Student: An arginine on a loop of the target, antibiotic biosynthesis monooxygenase, meets aromatic, polar and acidic side chains of this 94-residue minibinder.

The target sequence is: MIARMWRGPVRKAQKQAYIEYLKETGLSDYAHTSGNRGVWLLCQDKGAEVEFTTLTLWDSIESIKAFAGEDYERARYYPRDREFLTRFDPKVEHFEVVEVAPR

The starting binder is: SLFPESAEEMFEKYDNKGLIEYIKDEFSLGDFEPFKDLIKKDEKARSLYGRLRYAYYSFQFEYEMGASEEELAKLAKHVIEIQAALYEALEALQ

Modelled complex:
């Protein structure tokens, strides 16, 4: 199982608007993609900005490629992201999930 | 039909510029509006539609940012492959 992590900062005043935008567009697409096992939208107050993290869990790199294409480590953006994001990181991070502790 | 018989046939017929122009001038997510209820009900179709929207908007962003013809053509092929898979899934439901 693979964790995929993307980060993007927005101006603090746009925090709520960006949450609603992500709910409308990105989260729905992730949640209904075959091979997706979970989606977390996180944010951290960074002062003038709020940094958002999308953390997604996937069955495999192959399921990520089916979603993101062969160049799956490259960060992809929607046209309207330019209205919000103050930085566009070129890469998305991937992690092997070694343990999920049962409750 | 608004879609060629197969993705492979389009890739043989069109060069990189032709594929990019297809996505810019012919492709539309709106073409799937008549199928919205089928897409909602079918897990495979819903997954393919989400992938299609992600791929198309990624292409649009890279086009606006001035990506190379080679990069845009790779994205266009990916859009076309998913489009073909979605039409196939929708045909199987009717």
């Amino acid at each position: 199982m693979i964790a995929r992590m993307w980060r993007g900062p927005v101006r603090k005043a746009q925090k709520q608007a960006y949450i609603e935008y992500l709910k409308e567009t990105g989260l729905s697409d992730y949640a209904h993609t075959s091979g997706n096992r979970g989606v977390w939208l996180l944010c951290q107050d960074k002062g003038a900005e709020v940094e958002f993290t999308t953390l997604t869990l996937w069955d495999s790199i192959e399921s990520i490629k089916a979603f993101a294409g062969e160049d799956y480590e490259r960060a992809r953006y929607y046209p309207r992201d330019r209205e919000f994001l103050t930085r566009f990181d070129p890469k998305v991070e991937h992690f092997e999930v070694v343990e999920v502790a049962p409750r | 039909s608004l879609f060629p018989e197969s993705a492979e046939e389009m890739f043989e017929k069109y060069d990189n510029k032709g594929l990019i122009e297809y996505i810019k001038d012919e492709f539309s997510l709106g073409d799937f509006e008549p199928f919205k209820d089928l897409i909602k009900k079918d897990e495979k179709a819903r997954s393919l539609y989400g992938r299609l929207r992600y791929a198309y908007y990624s292409f649009q962003f890279e086009y606006e940012m001035g990506a190379s013809e080679e990069e845009l053509a790779k994205l266009a092929k990916h859009v076309i492959e998913i489009q073909a898979a979605l039409y196939e899934a929708l045909e199987a439901l009717q």

How do they fit together?

Tutor: That arginine is target R76. Binder helix 5 makes most of the interface, with help from helix 6. Every structure and outcome here is computed, with no measured affinity behind it. Each mutant is compared with the parent sequence, the best binder so far.

Student: Binder G30, in helix 3, has no lasting target contact, and G50, in helix 5, grazes target D29. What happens to binding with G30E and G50A?

Tutor: Predicted binding increases, and both substitutions carry forward. A50 rests against target D29 and H32, while binder R53 shifts its hydrogen bond from the target's T25 backbone to E24's. The added methyl plausibly fills a small gap, though E30, still without steady contact, may contribute.

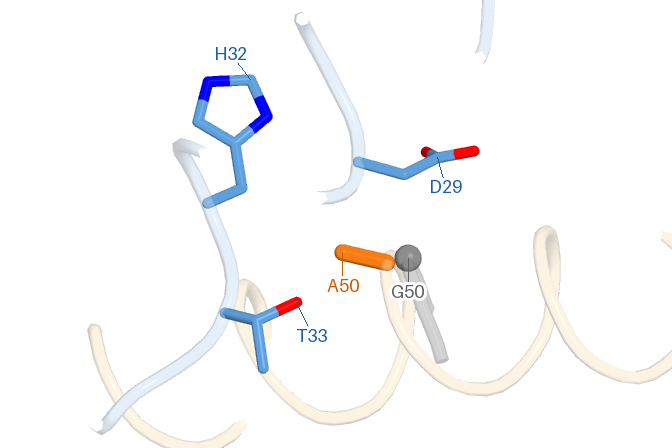
G50A is shown with target D29, H32 and T33, with the old side chain gray, the new one orange and target residues blue. In every panel, a dashed line is a polar contact in that particular model; only those that persist from model to model count as bonds in the text.

Student: Binder S6 sits in a loop with no steady target contact. Is S6T better, worse or equivalent?

Tutor: Equivalent, by prediction, so the parent sequence stays. Threonine finds no partner either, which probably explains it.

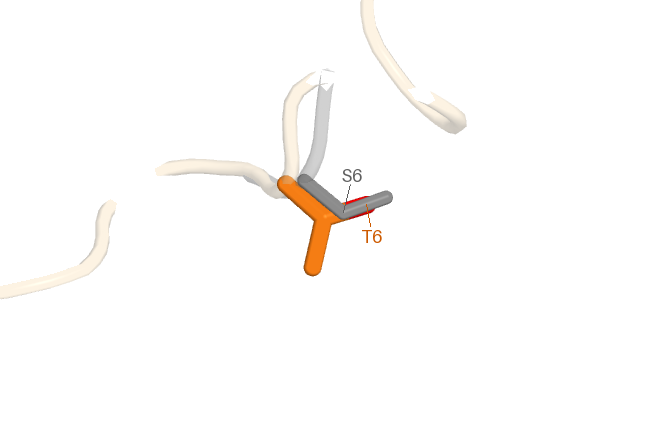
S6T is shown with no target residue close enough to draw.

Student: In helix 5, R51 lies against target T33, A66 and F67 and hydrogen-bonds to A66's backbone. Binder F61 nestles among target Y77, Y78, P79, R82 and F88. Is R51E with F61L a downgrade?

Tutor: Yes, a large predicted downgrade, with no reliable bound arrangement. Glutamate cannot donate that hydrogen bond and leucine covers less surface, so either could be responsible.

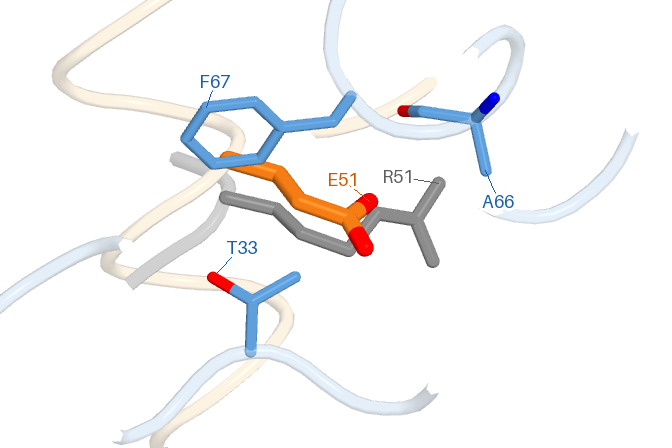
R51E is shown with target T33, A66 and F67.

Student: Binder A50 touches target D29 and H32. What does A50T do to binding?

Tutor: Modelled binding decreases. T50 touches target D29 and Y30, while binder S47 and R53 lose hydrogen bonds to target S34 and E24. The branched side chain may be too bulky for its neighbours to sit closely.

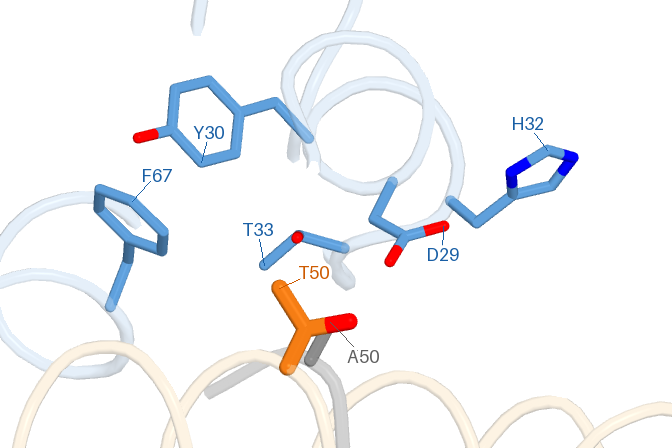
A50T is shown with target D29, Y30, H32, T33 and F67.

Student: Binder F61 occupies that aromatic patch, and nearby E64 forms a salt bridge with target R82. How do you rate F61G with E64R?

Tutor: A far worse binder, as predicted. G61 only brushes target Y77, Y78 and P79. Binder R64 contacts target P79 and bonds to its backbone, but the salt bridge is gone. Losing the ring and the charge pair probably outweighs that gain.

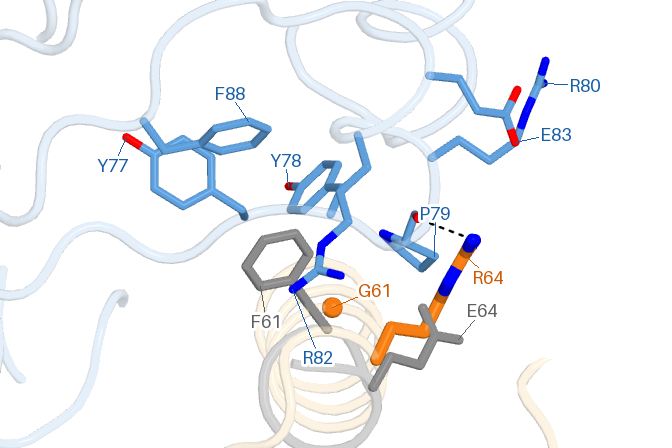
F61G and E64R are shown with target Y77, Y78, P79, R82 and F88.

Student: Midway along helix 5, Y54 contacts target Y30, F67, A68, R76 and Y78. Is Y54W a downgrade when E64I also replaces the partner of target R82?

Tutor: Yes, a computed downgrade. W54 keeps those contacts except Y30, I64 merely leans on target R82, and binder E62 loses its bridge to target R76. Lost charge pairing is a likely cause, though the larger ring may share the blame.

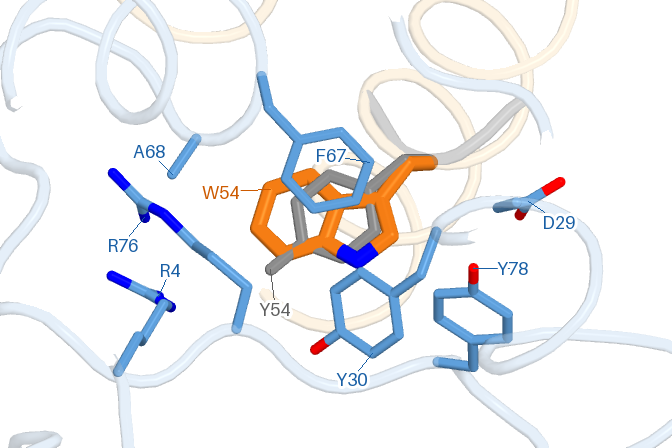
Y54W is shown with target Y30, F67, A68, R76 and Y78.

Student: On the same helix, R53 pairs with target D29 and bonds to the E24 backbone, while binder S58 touches target R76. What happens with R53K and S58Q?

Tutor: Predicted binding falls sharply, and the binder's placement becomes uncertain. Lysine may not reproduce arginine's spread of hydrogen bonds, or glutamine may crowd target R76.

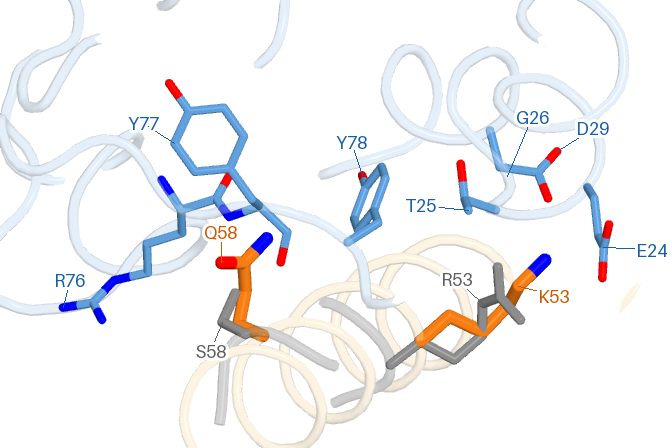
R53K and S58Q are shown with target E24, T25, D29, R76 and Y78.

Student: Further along, binder Q60 touches target P79, and binder E62 bridges to target R74 and R76. Evaluate Q60K with E62D.

Tutor: A better binder in the predictions, so both join the parent sequence. K60 only skims target P79, D62 keeps the salt bridges, and binder L75 now meets target R76. The shorter acid may draw that loop closer, but neither substitution is tested alone.

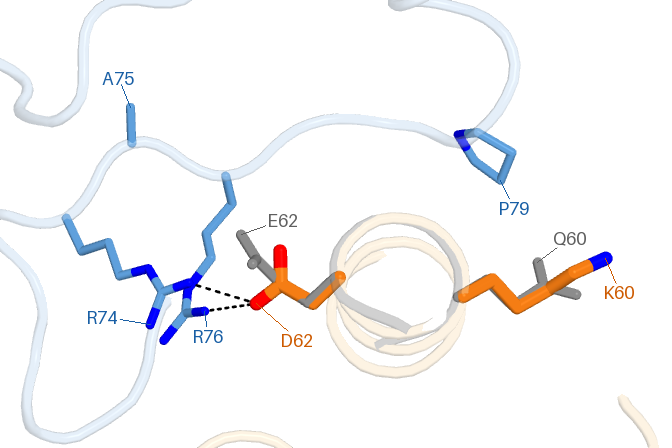
E62D and Q60K are shown with target R74, A75, R76 and P79.

Student: Early in helix 5, S47 touches target T33 and hydrogen-bonds to the side chain and backbone of target S34. Binder Y57 lies on target Y78 and P79. Is S47A with Y57F a step down?

Tutor: Yes, a large one by prediction. A47 retains only target T33, whereas F57 keeps its ring contacts. That points toward the lost serine hydroxyl, without clearing Y57F.

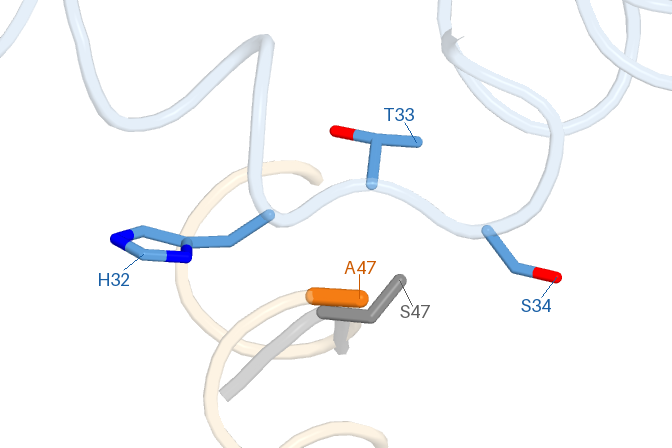
S47A is shown with target H32, T33 and S34.

Student: Binder R46 rests on target H32, beside the S47 bonds to target S34. What follows from R46T and S47Q?

Tutor: Expected binding drops steeply. Both new residues touch target H32, and Q47 also touches target S34, but the hydrogen bonds vanish. Glutamine is polar, yet perhaps too long to replace serine, and losing arginine may also cost something.

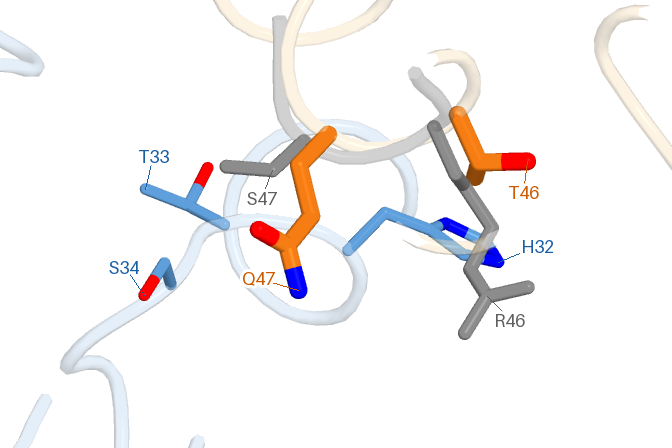
S47Q and R46T are shown with target H32, T33 and S34.

Student: Binder E43, early in helix 5, grazes target S34, and binder A50 sits against target D29 and H32. Is E43N with A50N better, worse or equivalent?

Tutor: Far worse, as modelled. N43 has no lasting contact. N50 bonds to the backbones of target D29 and H32, but binder S47 and R53 lose hydrogen bonds, as with A50T. New bonds apparently cannot repay disturbing the neighbours.

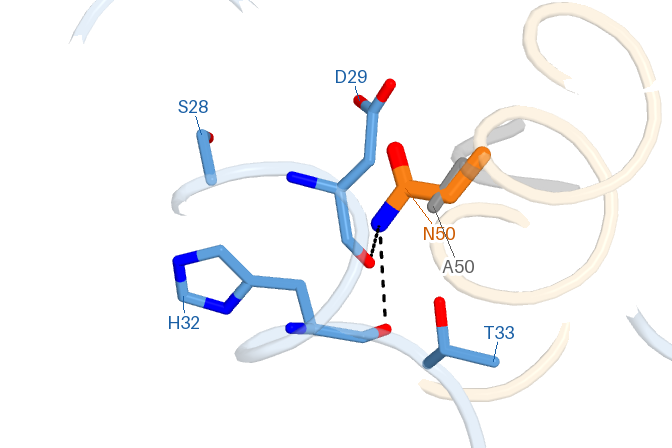
A50N is shown with target S28, D29, H32 and T33.

Student: Binder D62 pairs with target R74 and R76, and binder E64 with target R82. Should D62Y with E64K count as a downgrade?

Tutor: Yes, a severe predicted downgrade, leaving no trustworthy complex. Removing both acids and facing an arginine-rich surface with lysine probably spoils the charge match.

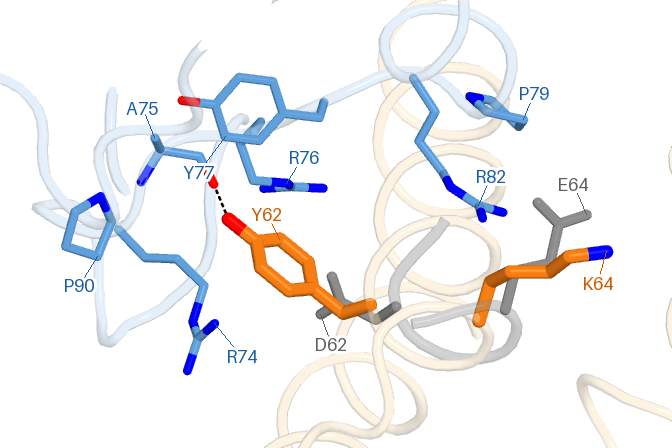
D62Y and E64K are shown with target R74, R76, Y77, P79 and R82.

Student: In binder helix 6, L75 leans on target R76. What happens to binding with L75D?

Tutor: Predicted binding stays put, and the parent sequence keeps leucine. D75 forms a salt bridge with target R76, perhaps an even trade for the greasy contact, since pairing charges means shedding bound water.

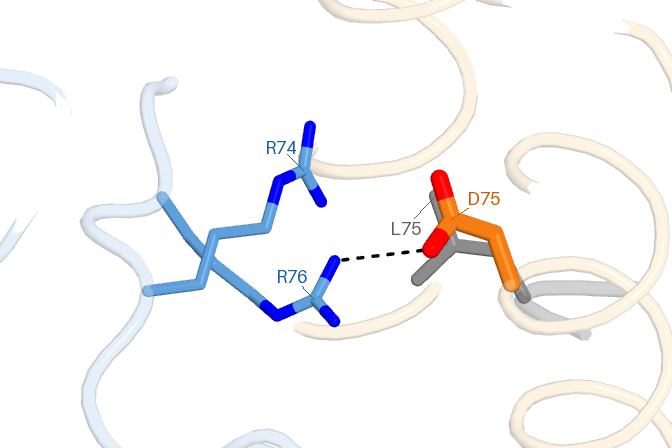
L75D is shown with target R74 and R76.

Student: Evaluate A50R with D62Q, replacing the methyl against target D29 and H32 and the acid facing target R74 and R76.

Tutor: A much worse binder by prediction, with no dependable placement. Arginine might seem suited to target D29, but probably cannot fit there, and glutamine also gives up the charge at binder position 62.

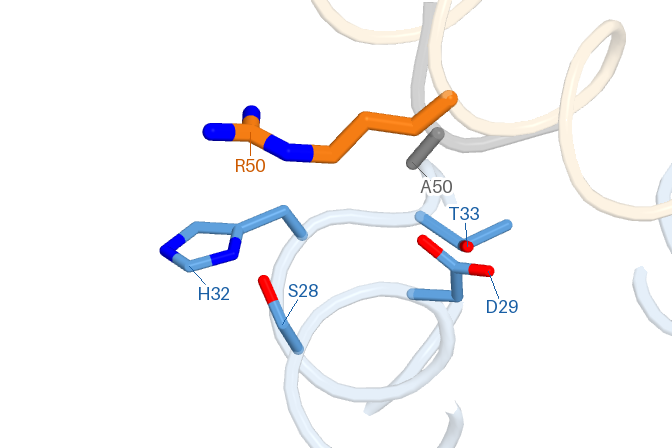
A50R is shown with target S28, D29, H32 and T33.

Student: Binder H78, in helix 6, touches target G69. Is H78R a downgrade?

Tutor: No, a predicted upgrade, and it carries forward. R78 still touches target G69 and adds hydrogen bonds to the backbones of target A66 and F67, although binder Y54 loses target Y30. Arginine's reach likely lets it satisfy carbonyl oxygens at the end of that target helix.

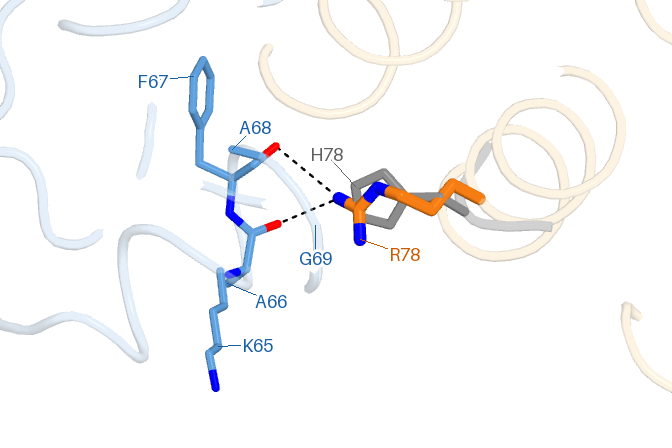
H78R is shown with target K65, A66, F67, A68 and G69.

Student: Back in helix 5, S58 contacts target R76, and binder M65 just brushes target R82. What do S58Y and M65Y do?

Tutor: Computed binding decreases greatly, and no convincing complex emerges. Crowding at position 58 would fit both this mutant and the one containing S58Q, but each carries another substitution.

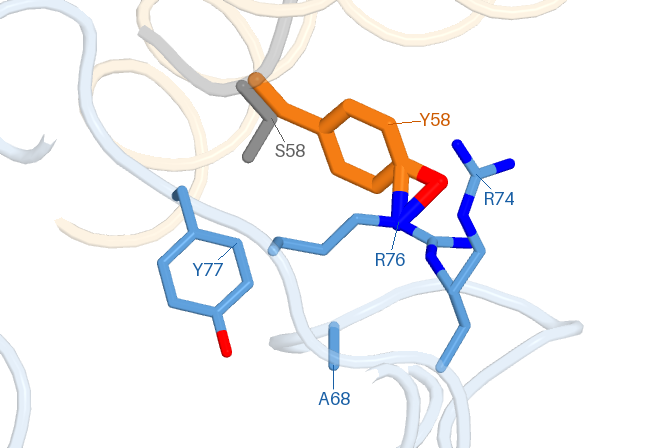
S58Y is shown with target A68, R74, R76 and Y77.

Student: Binder E43 skims target S34, and binder K60 now rests on target P79. How does E43D with K60R compare?

Tutor: Equivalent in predicted binding, so neither is kept. D43 and R60 make much the same contacts, and preserving each charge probably makes these swaps easy to accommodate.

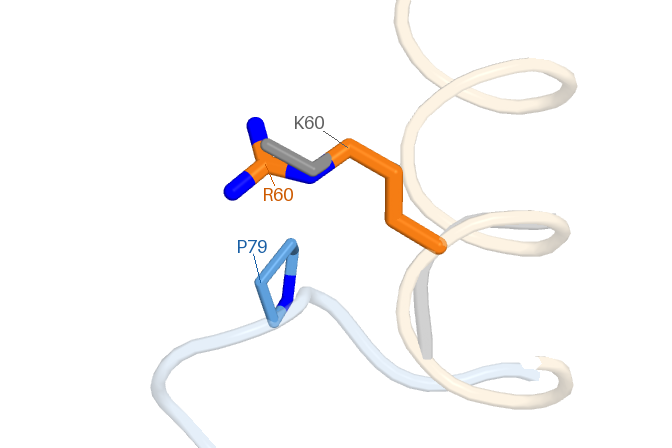
K60R is shown with target P79.

Student: Binder Y54 lies among target F67, A68, R76 and Y78. Would Y54F be a downgrade?

Tutor: No, essentially a lateral move in the predictions, and tyrosine stays. F54 keeps those contacts, though binder F61 loses touch with target R82. The ring seems to matter more than its hydroxyl.

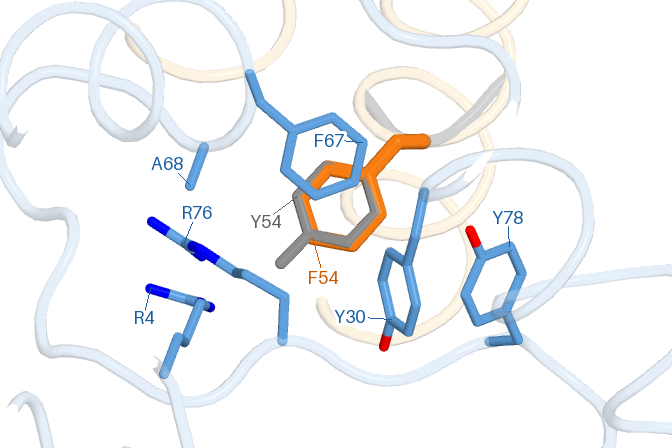
Y54F is shown with target Y30, F67, A68, R76 and Y78.

Student: Which design is best overall?

Tutor: The one carrying G30E, G50A, Q60K, E62D and H78R. It is predicted to bind far better than the starting design, with a confidently modelled interface.

Its sequence is: SLFPESAEEMFEKYDNKGLIEYIKDEFSLEDFEPFKDLIKKDEKARSLYARLRYAYYSFKFDYEMGASEEELAKLAKRVIEIQAALYEALEALQ

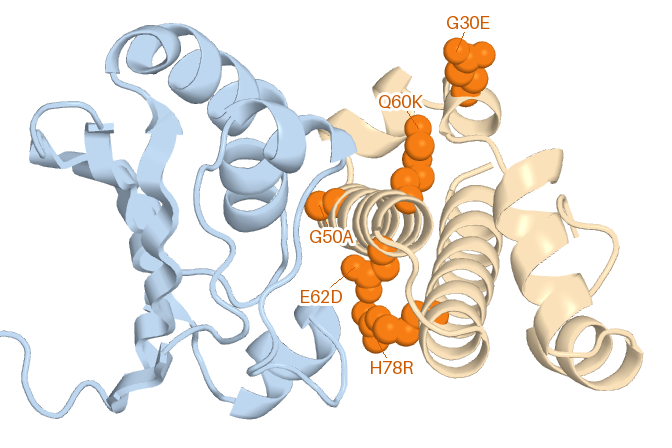
The final complex is shown with the target pale blue, the binder pale orange and side chains that differ from the start as orange spheres.

Student: What does this target want from a binder?

Tutor: The predictions favor aromatic rings at binder positions 54, 57 and 61, around target Y78 and P79, with tyrosine or phenylalanine serving at 54. They favor acids at 62 and 64, facing target R76 and R82, while binder E71 pairs with target R74. Binder arginines at 51, 53 and 78 reach the target backbone, with R53 also pairing with target D29. Of these, only R78 has its benefit isolated.

Where the fit looks tight, they favor small binder residues: alanine at 50, a hydrogen-bonding serine at 47 and probably serine at 58. Positions 43, 60 and 75 tolerate some change. Although much of the evidence comes from paired substitutions, the predictions argue against enlarging those small residues, removing the ring at 61, or turning the acids at 62 and 64 neutral or positive.